Student: The target is a DUF2917 family protein from Collimonas, with the sequence: MTPTYRGKTMKSENISHLLTRAHTHDVVYLAEDQTISIQKALKQGERIKCLSGLLWITAENFKGDIFLNENKDVEMHGAKHIVITALKPSSFTYEQATV

The starting nanobody is: QVQLVESGGGLVQAGDSLRLSCAASGLTSSIDIMGWFRQAPGREREFVASIKSDGTTNYGTDSVKGRFAISRDNAKNTMYLQMNSLKPEDTAVYYCAAIVDSSSGYGQMYWGQGTQVTVSS

Co-folded model of the target and the binder:
Amino acid sequence: MTPTYRGKTMKSENISHLLTRAHTHDVVYLAEDQTISIQKALKQGERIKCLSGLLWITAENFKGDIFLNENKDVEMHGAKHIVITALKPSSFTYEQATV
Amino acid sequence: QVQLVESGGGLVQAGDSLRLSCAASGLTSSIDIMGWFRQAPGREREFVASIKSDGTTNYGTDSVKGRFAISRDNAKNTMYLQMNSLKPEDTAVYYCAAIVDSSSGYGQMYWGQGTQVTVSS
Repeated sequence: MTPTYRGKTMKSENISHLLTRAHTHDVVYLAEDQTISIQKALKQGERIKCLSGLLWITAENFKGDIFLNENKDVEMHGAKHIVITALKPSSFTYEQATV
Repeated sequence: QVQLVESGGGLVQAGDSLRLSCAASGLTSSIDIMGWFRQAPGREREFVASIKSDGTTNYGTDSVKGRFAISRDNAKNTMYLQMNSLKPEDTAVYYCAAIVDSSSGYGQMYWGQGTQVTVSS
């Protein structure tokens, strides 16, 4: 199973590069049990919002796993090697954290 | 063809201990994260504990903290869950999960078939 971005099938490393560049509010889709990793987080932190499904999110330097249900979000600051795994077919957005 | 096989479940009395094992085979790359989830009848699967390859652990915040201990033997690709002071509400099928993240681009999570733990009062 392959992650998709803007309706295109892409390798997870390609998607992570696109997500860490500015100007993305696009939806990422993960099939059940798919994982995407983001090795270098955004400077000002990131906000991950689960639009559908259930996400299991982990990161280096972070105590505690994060489980995001539909319509929930999390902000992470100083995160490294973020791993986002879909426990159900899921969709999410990944943005720079702002007020 | 990654396979995860749980073992160590059974029927015990409240207050007893059990140790679950999860052995991974068929790996083509290292396992980033291993974890335990459980599912009681009529409930959704819930997170119990996880352990990263560097030994960092995390536990569910409610009923298991302080009673369960997760550990990992990277050389054997085996994870363990020591469950102490078991309560009837710990009765569930316990599932092993492993996240295998390939440097070639894709990560995938795998599940075992589960092992039953039944705690009688």

Tutor: All structures and binding effects here are computed, not measured.

Student: Numbering each chain sequentially, what does the first step, Ile33Arg/Ile99Val/Gln108Thr, do to the binder?

Tutor: Ile33 in CDR1 rests on target Trp56 and Thr58. In CDR3, Ile99 meets target Trp56 and Thr85, and Gln108 hydrogen-bonds to target Asp33's backbone. The result is a predicted gain and becomes the running best. Arg33 keeps the old contacts and adds hydrogen bonds to Thr58, Thr85 and Trp56's backbone. Val99 lies against target Thr35 and Trp56, while Thr108 makes little contact. Arginine's long, polar reach may help, but the changes share the credit.

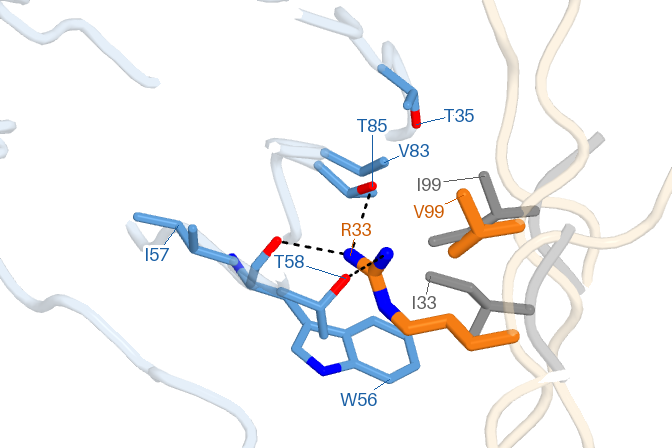
Ile33Arg and Ile99Val near target Trp56, Thr58 and Thr85, with old side chains gray, new ones orange and target residues blue. The close-ups each come from a single predicted structure, whose polar contacts are dashed; a bond that most other predictions lack is treated as absent in the text.

Student: What about Asp32Ile/Arg33Tyr/Tyr106Phe?

Tutor: Asp32 touches target Val83, Arg33 holds those hydrogen bonds, and Tyr106 in CDR3 bonds to target Met1 and Ser12. Predicted affinity falls. Ile32 only grazes the target, Tyr33 meets Thr58 and Val83, and Phe106 lies along the target's N-terminal stretch. Lost hydrogen bonds are a plausible cause.

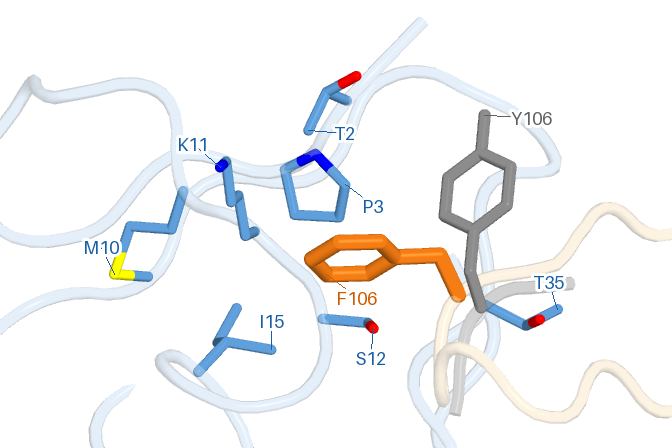
Tyr106Phe beside target Pro3, Met10, Lys11 and Ile15.

Student: And Arg33Tyr alone?

Tutor: Here only arginine's grip on target Trp56, Thr58 and Thr85 is exchanged, and the predicted loss is large. Tyr33 still touches Trp56 and Thr58 but forms no hydrogen bonds, and CDR3 loses contacts too. Bulk apparently cannot replace arginine's hydrogen-bond donors.

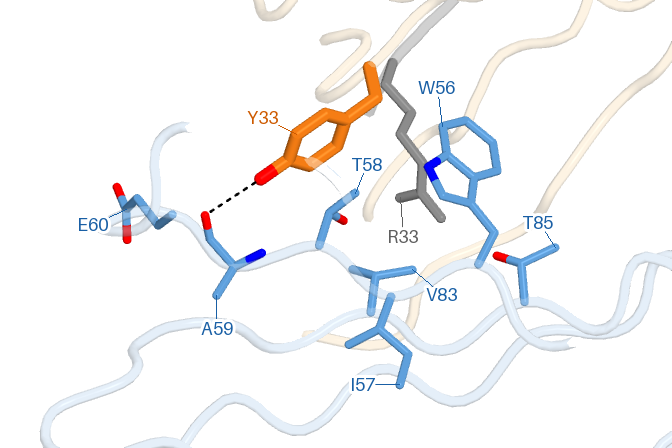
Arg33Tyr near target Trp56, Thr58 and Thr85.

Student: How does Asn58Val in CDR2 fare?

Tutor: Asn58 sits against target Asp65. The change is computed to be strongly unfavorable, leaving no reliable placement for the binder. Perhaps a nonpolar, branched side chain suits that carboxylate poorly.

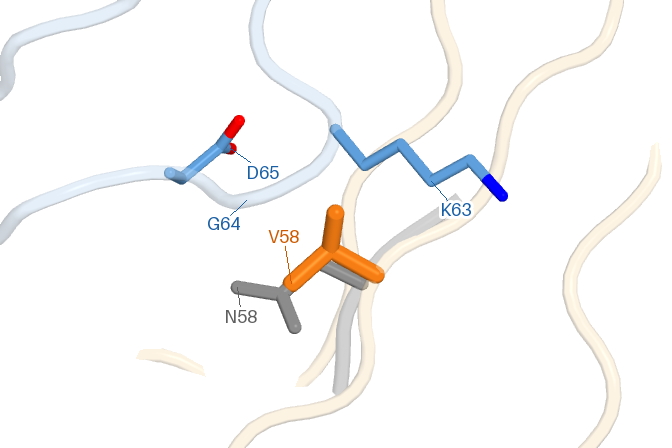
Asn58Val beside target Lys63, Gly64 and Asp65.

Student: What happens with Gly105Gln?

Tutor: Gly105 in CDR3 pairs its backbone with that of target Ser37. The variant underperforms in silico. Gln105 merely brushes target Ser12, the pairing disappears, and binder Tyr106 loses its bond to Ser12. Glycine may permit a loop shape that glutamine resists.

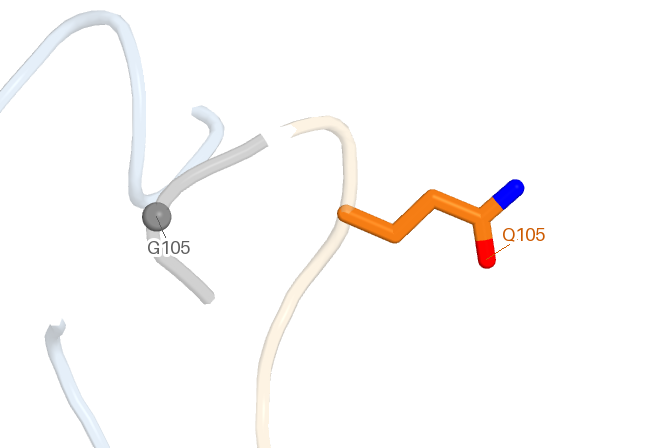
Gly105Gln, with the old binder overlaid on the new pose and no target residue near enough to draw.

Student: And Gly105Gln/Tyr106Leu/Gly107Gln together?

Tutor: This stretch of CDR3 hydrogen-bonds through its backbone to target Ser37, Ser12 and Thr35, respectively. Predicted affinity falls sharply. All those bonds vanish, and the new residues make faint contact at most. The loop probably no longer fits along the target's strand.

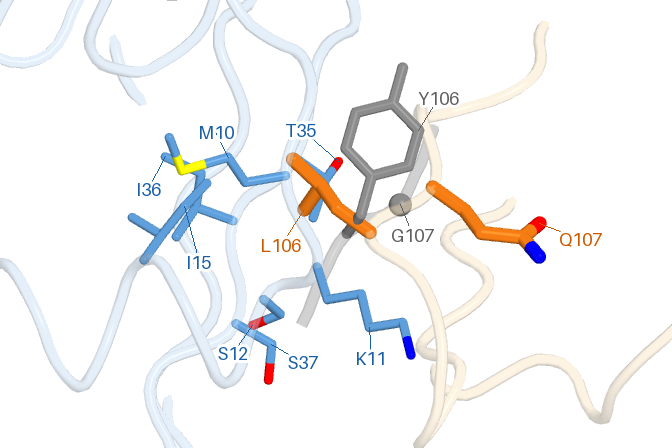
Tyr106Leu and Gly107Gln near target Ser12, Thr35 and Ser37.

Student: What does Gly107Tyr do?

Tutor: Gly107 is the backbone partner of target Thr35. A large predicted loss follows, with no dependable model of the complex. Such a close approach may leave no room for a big side chain.

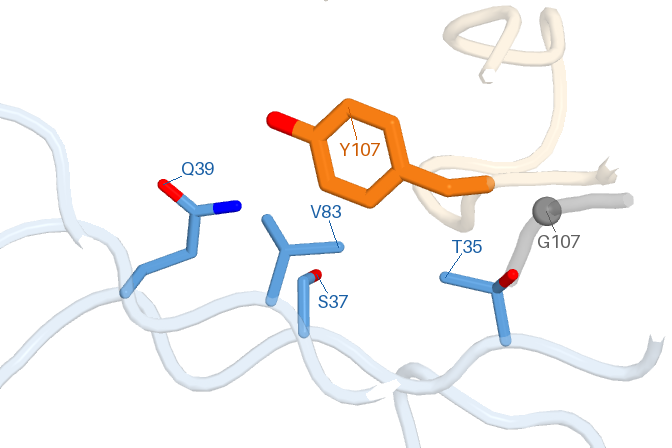
Gly107Tyr near target Thr35, Ser37 and Gln39.

Student: How about Tyr106Asn?

Tutor: Tyr106 covers target Met1, Pro3 and Ser12, bonding to Met1 and Ser12. The change is computed to be unfavorable. Asn106 has only a hydrogen bond to Ser12's backbone, suggesting that the ring's broad surface contributes.

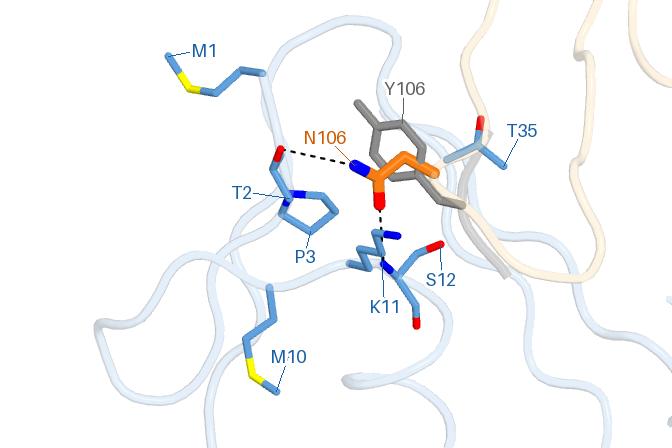
Tyr106Asn beside target Met1, Pro3 and Ser12.

Student: Where does Lys52Leu/Asp54His/Asp101Phe lead?

Tutor: In CDR2, Lys52 bonds to the backbone of target Ala59 and Phe62, and Asp54 skims target Glu60. Asp101 in CDR3 bonds to target Ser37 and His81. Predicted affinity is essentially unchanged, so the running best stays. Leu52 keeps only a contact with target Thr58, His54 bonds to Glu60, and Phe101 lies over target Thr35, Ile36 and Ser37. The new contacts may offset the lost bonds, which include those of binder Gly105 and Tyr106 to Ser37 and Ser12.

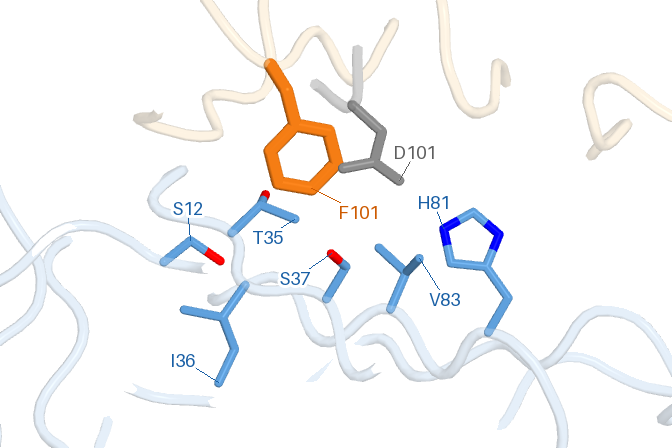
Asp101Phe near target Thr35, Ile36, Ser37 and His81.

Student: What about Asp32Trp/Arg33Tyr/Ser50Arg?

Tutor: Asp32 touches target Val83, Arg33 bonds around target Thr58, and Ser50 in CDR2 bonds to target Asp65. This combination underperforms in silico. Arg50 makes a salt bridge with Asp65, but Trp32 hardly engages and Tyr33 touches only target Trp56. The loss is milder than with Arg33Tyr alone, so the bridge may partly compensate.

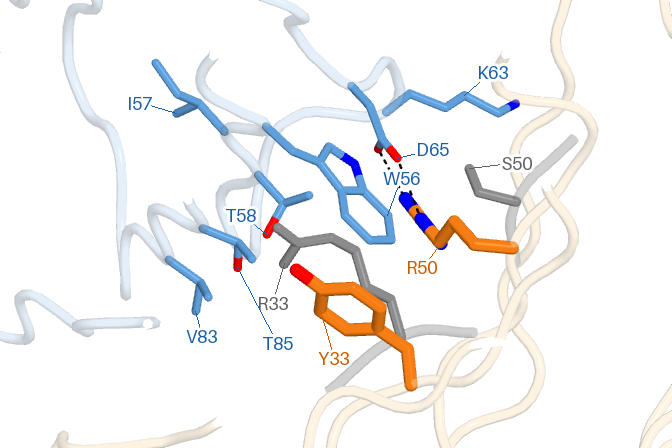
Arg33Tyr and Ser50Arg near target Trp56, Thr58 and Asp65.

Student: And Asn58Tyr/Asp101Leu/Gly107Phe?

Tutor: Asn58 meets target Asp65, Asp101 bonds to target Ser37 and His81, and Gly107 pairs with target Thr35. Predicted affinity falls steeply, and the binder's position becomes uncertain. The blame cannot be divided, though a ring at 107 recalls Gly107Tyr.

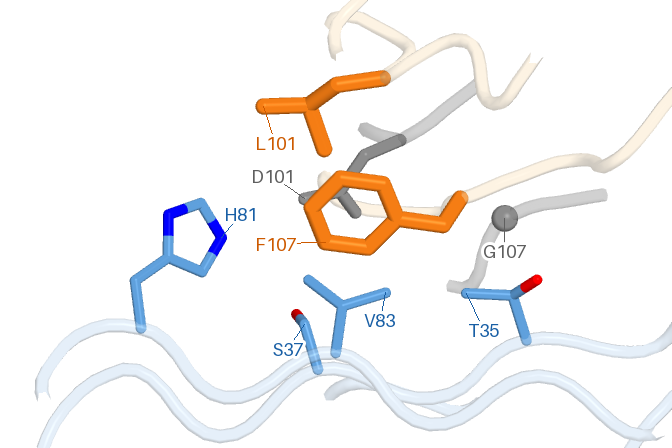
Gly107Phe and Asp101Leu near target Thr35, Ser37 and His81.

Student: What does Arg33Glu do?

Tutor: It reverses the charge of the side chain bonded to target Trp56, Thr58 and Thr85. That is computed to be highly unfavorable, and no trustworthy arrangement emerges. Glutamate cannot donate arginine's hydrogen bonds and may be repelled by nearby target Asp65.

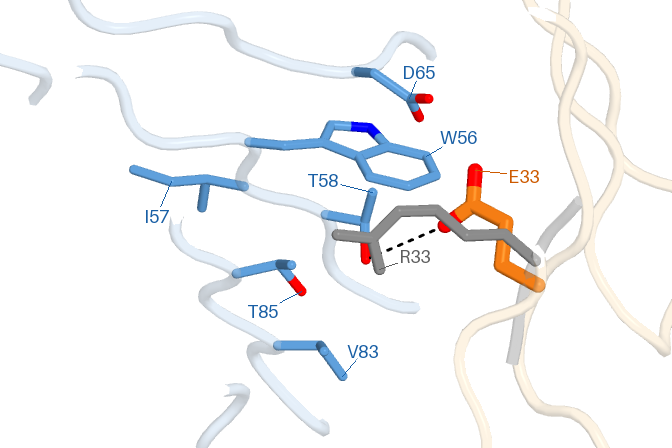
Arg33Glu near target Trp56, Thr58 and Asp65.

Student: And Val99Leu?

Tutor: Val99 nestles against target Thr35 and Trp56. Leucine brings a large predicted loss, with no convincing docking. Both valine and the original isoleucine branch next to the backbone, so leucine's different shape may be the problem.

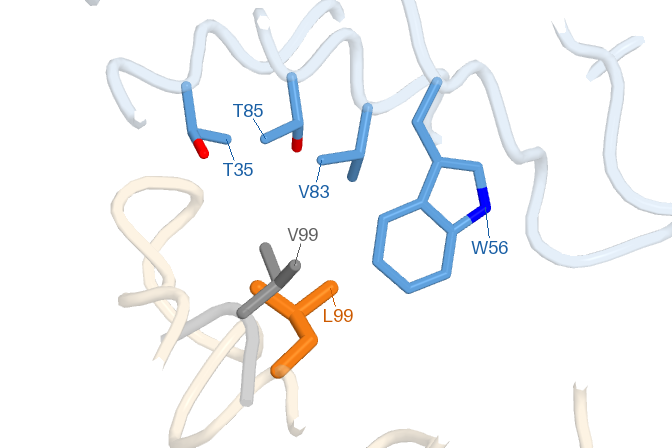
Val99Leu beside target Thr35, Trp56 and Thr85.

Student: How does Met109Ala fare?

Tutor: Met109 in CDR3 pairs its backbone with target Asp33 and reaches target Trp56, Thr85 and Leu87. The variant outperforms in silico and becomes the running best. Ala109 keeps only the Asp33 contacts, while the binder's framework Trp111 now reaches Leu87. Methionine may have been crowding this patch.

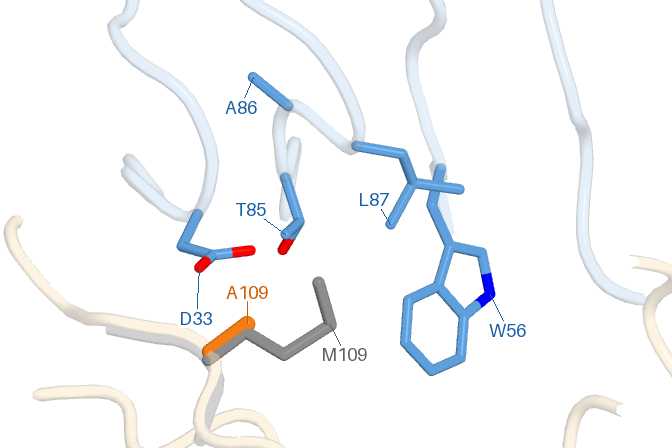
Met109Ala near target Asp33, Trp56, Thr85 and Leu87.

Student: What happens with Asp101Tyr?

Tutor: Asp101 hydrogen-bonds to target Ser37 and His81. Predicted affinity rises, making this the running best. The binder shifts, and Tyr101 lies against target Glu60, His81 and Val83, bonding to the backbone of Glu60 and His81. Binder Arg33 leaves target Trp56 for the backbone of target Ala59, Phe62 and Gly64, plus a salt bridge with Asp65. Tyrosine's ring and hydroxyl probably both help, although the shift may contribute too.

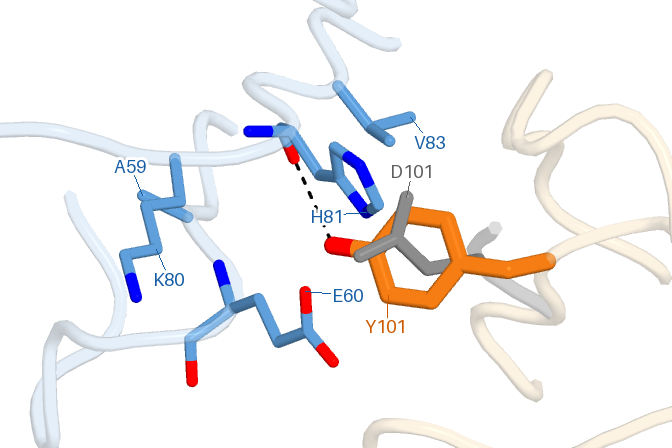
Asp101Tyr near target Glu60, His81 and Val83, with the old binder overlaid on the new pose.

Student: And Arg33Lys/Asp54Gly/Tyr106His?

Tutor: Arg33 holds that loop and Asp65, Asp54 has no lasting contact, and Tyr106 now spans target Ser12, Glu13, Ser37 and Gln39. Predicted affinity holds about level, so the running best stays. Lys33 keeps the salt bridge and bonds to the backbone of target Lys63 and Gly64. Gly54 stays clear, and His106 touches Ser37 and Gln39. Keeping the positive charge may preserve much of arginine's role.

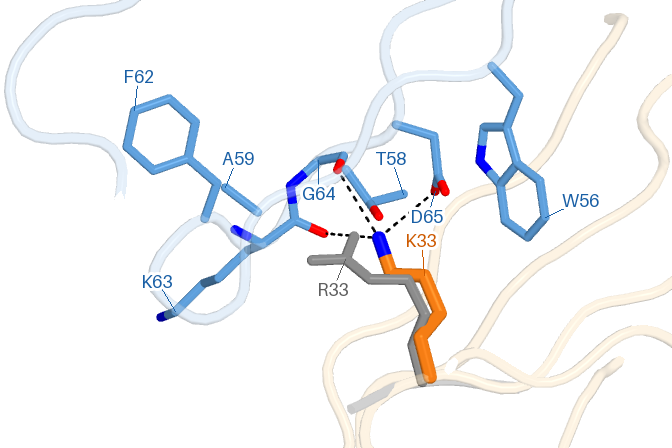
Arg33Lys near target Lys63, Gly64 and Asp65.

Student: Which design is best overall?

Tutor: The one carrying Ile33Arg/Ile99Val/Asp101Tyr/Gln108Thr/Met109Ala, a large predicted gain over the start, with a confidently modelled interface: QVQLVESGGGLVQAGDSLRLSCAASGLTSSIDRMGWFRQAPGREREFVASIKSDGTTNYGTDSVKGRFAISRDNAKNTMYLQMNSLKPEDTAVYYCAAVVYSSSGYGTAYWGQGTQVTVSS

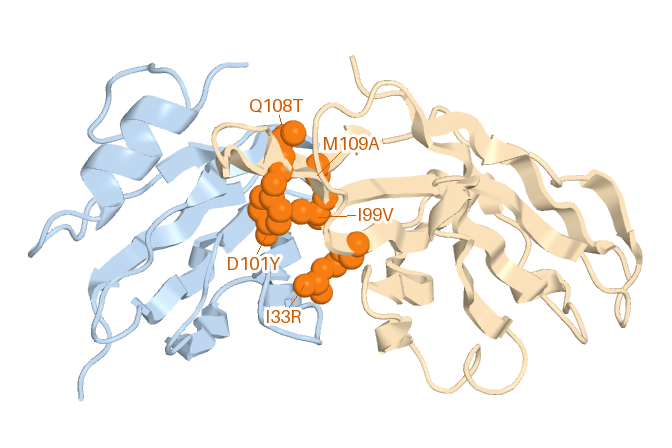
The whole final complex, with the target pale blue, the binder pale orange and the changed side chains as orange spheres.

Student: So what does this target want from a binder?

Tutor: The predictions favor a long, positive hydrogen-bond donor at binder position 33, facing target Asp65 and the backbone before it, with polar Ser50 and Asn58 alongside. They favor compact Val99 against target Trp56, Tyr101 reaching target Glu60 and His81, and small Ala109. CDR3 does best with glycines at 105 and 107 flanking Tyr106, near target Ser37.

The binder's framework also carries the modelled interface. Phe37, Phe47 and Trp111 cover target Trp56, Phe67 and Leu87, while Glu44 pairs with target Lys88, and Arg45 with target Glu32 and Asp33.

The predictions argue against tyrosine or glutamate at 33, valine at 58, leucine at 99, asparagine at 106, and bulky replacements for either glycine, especially 107.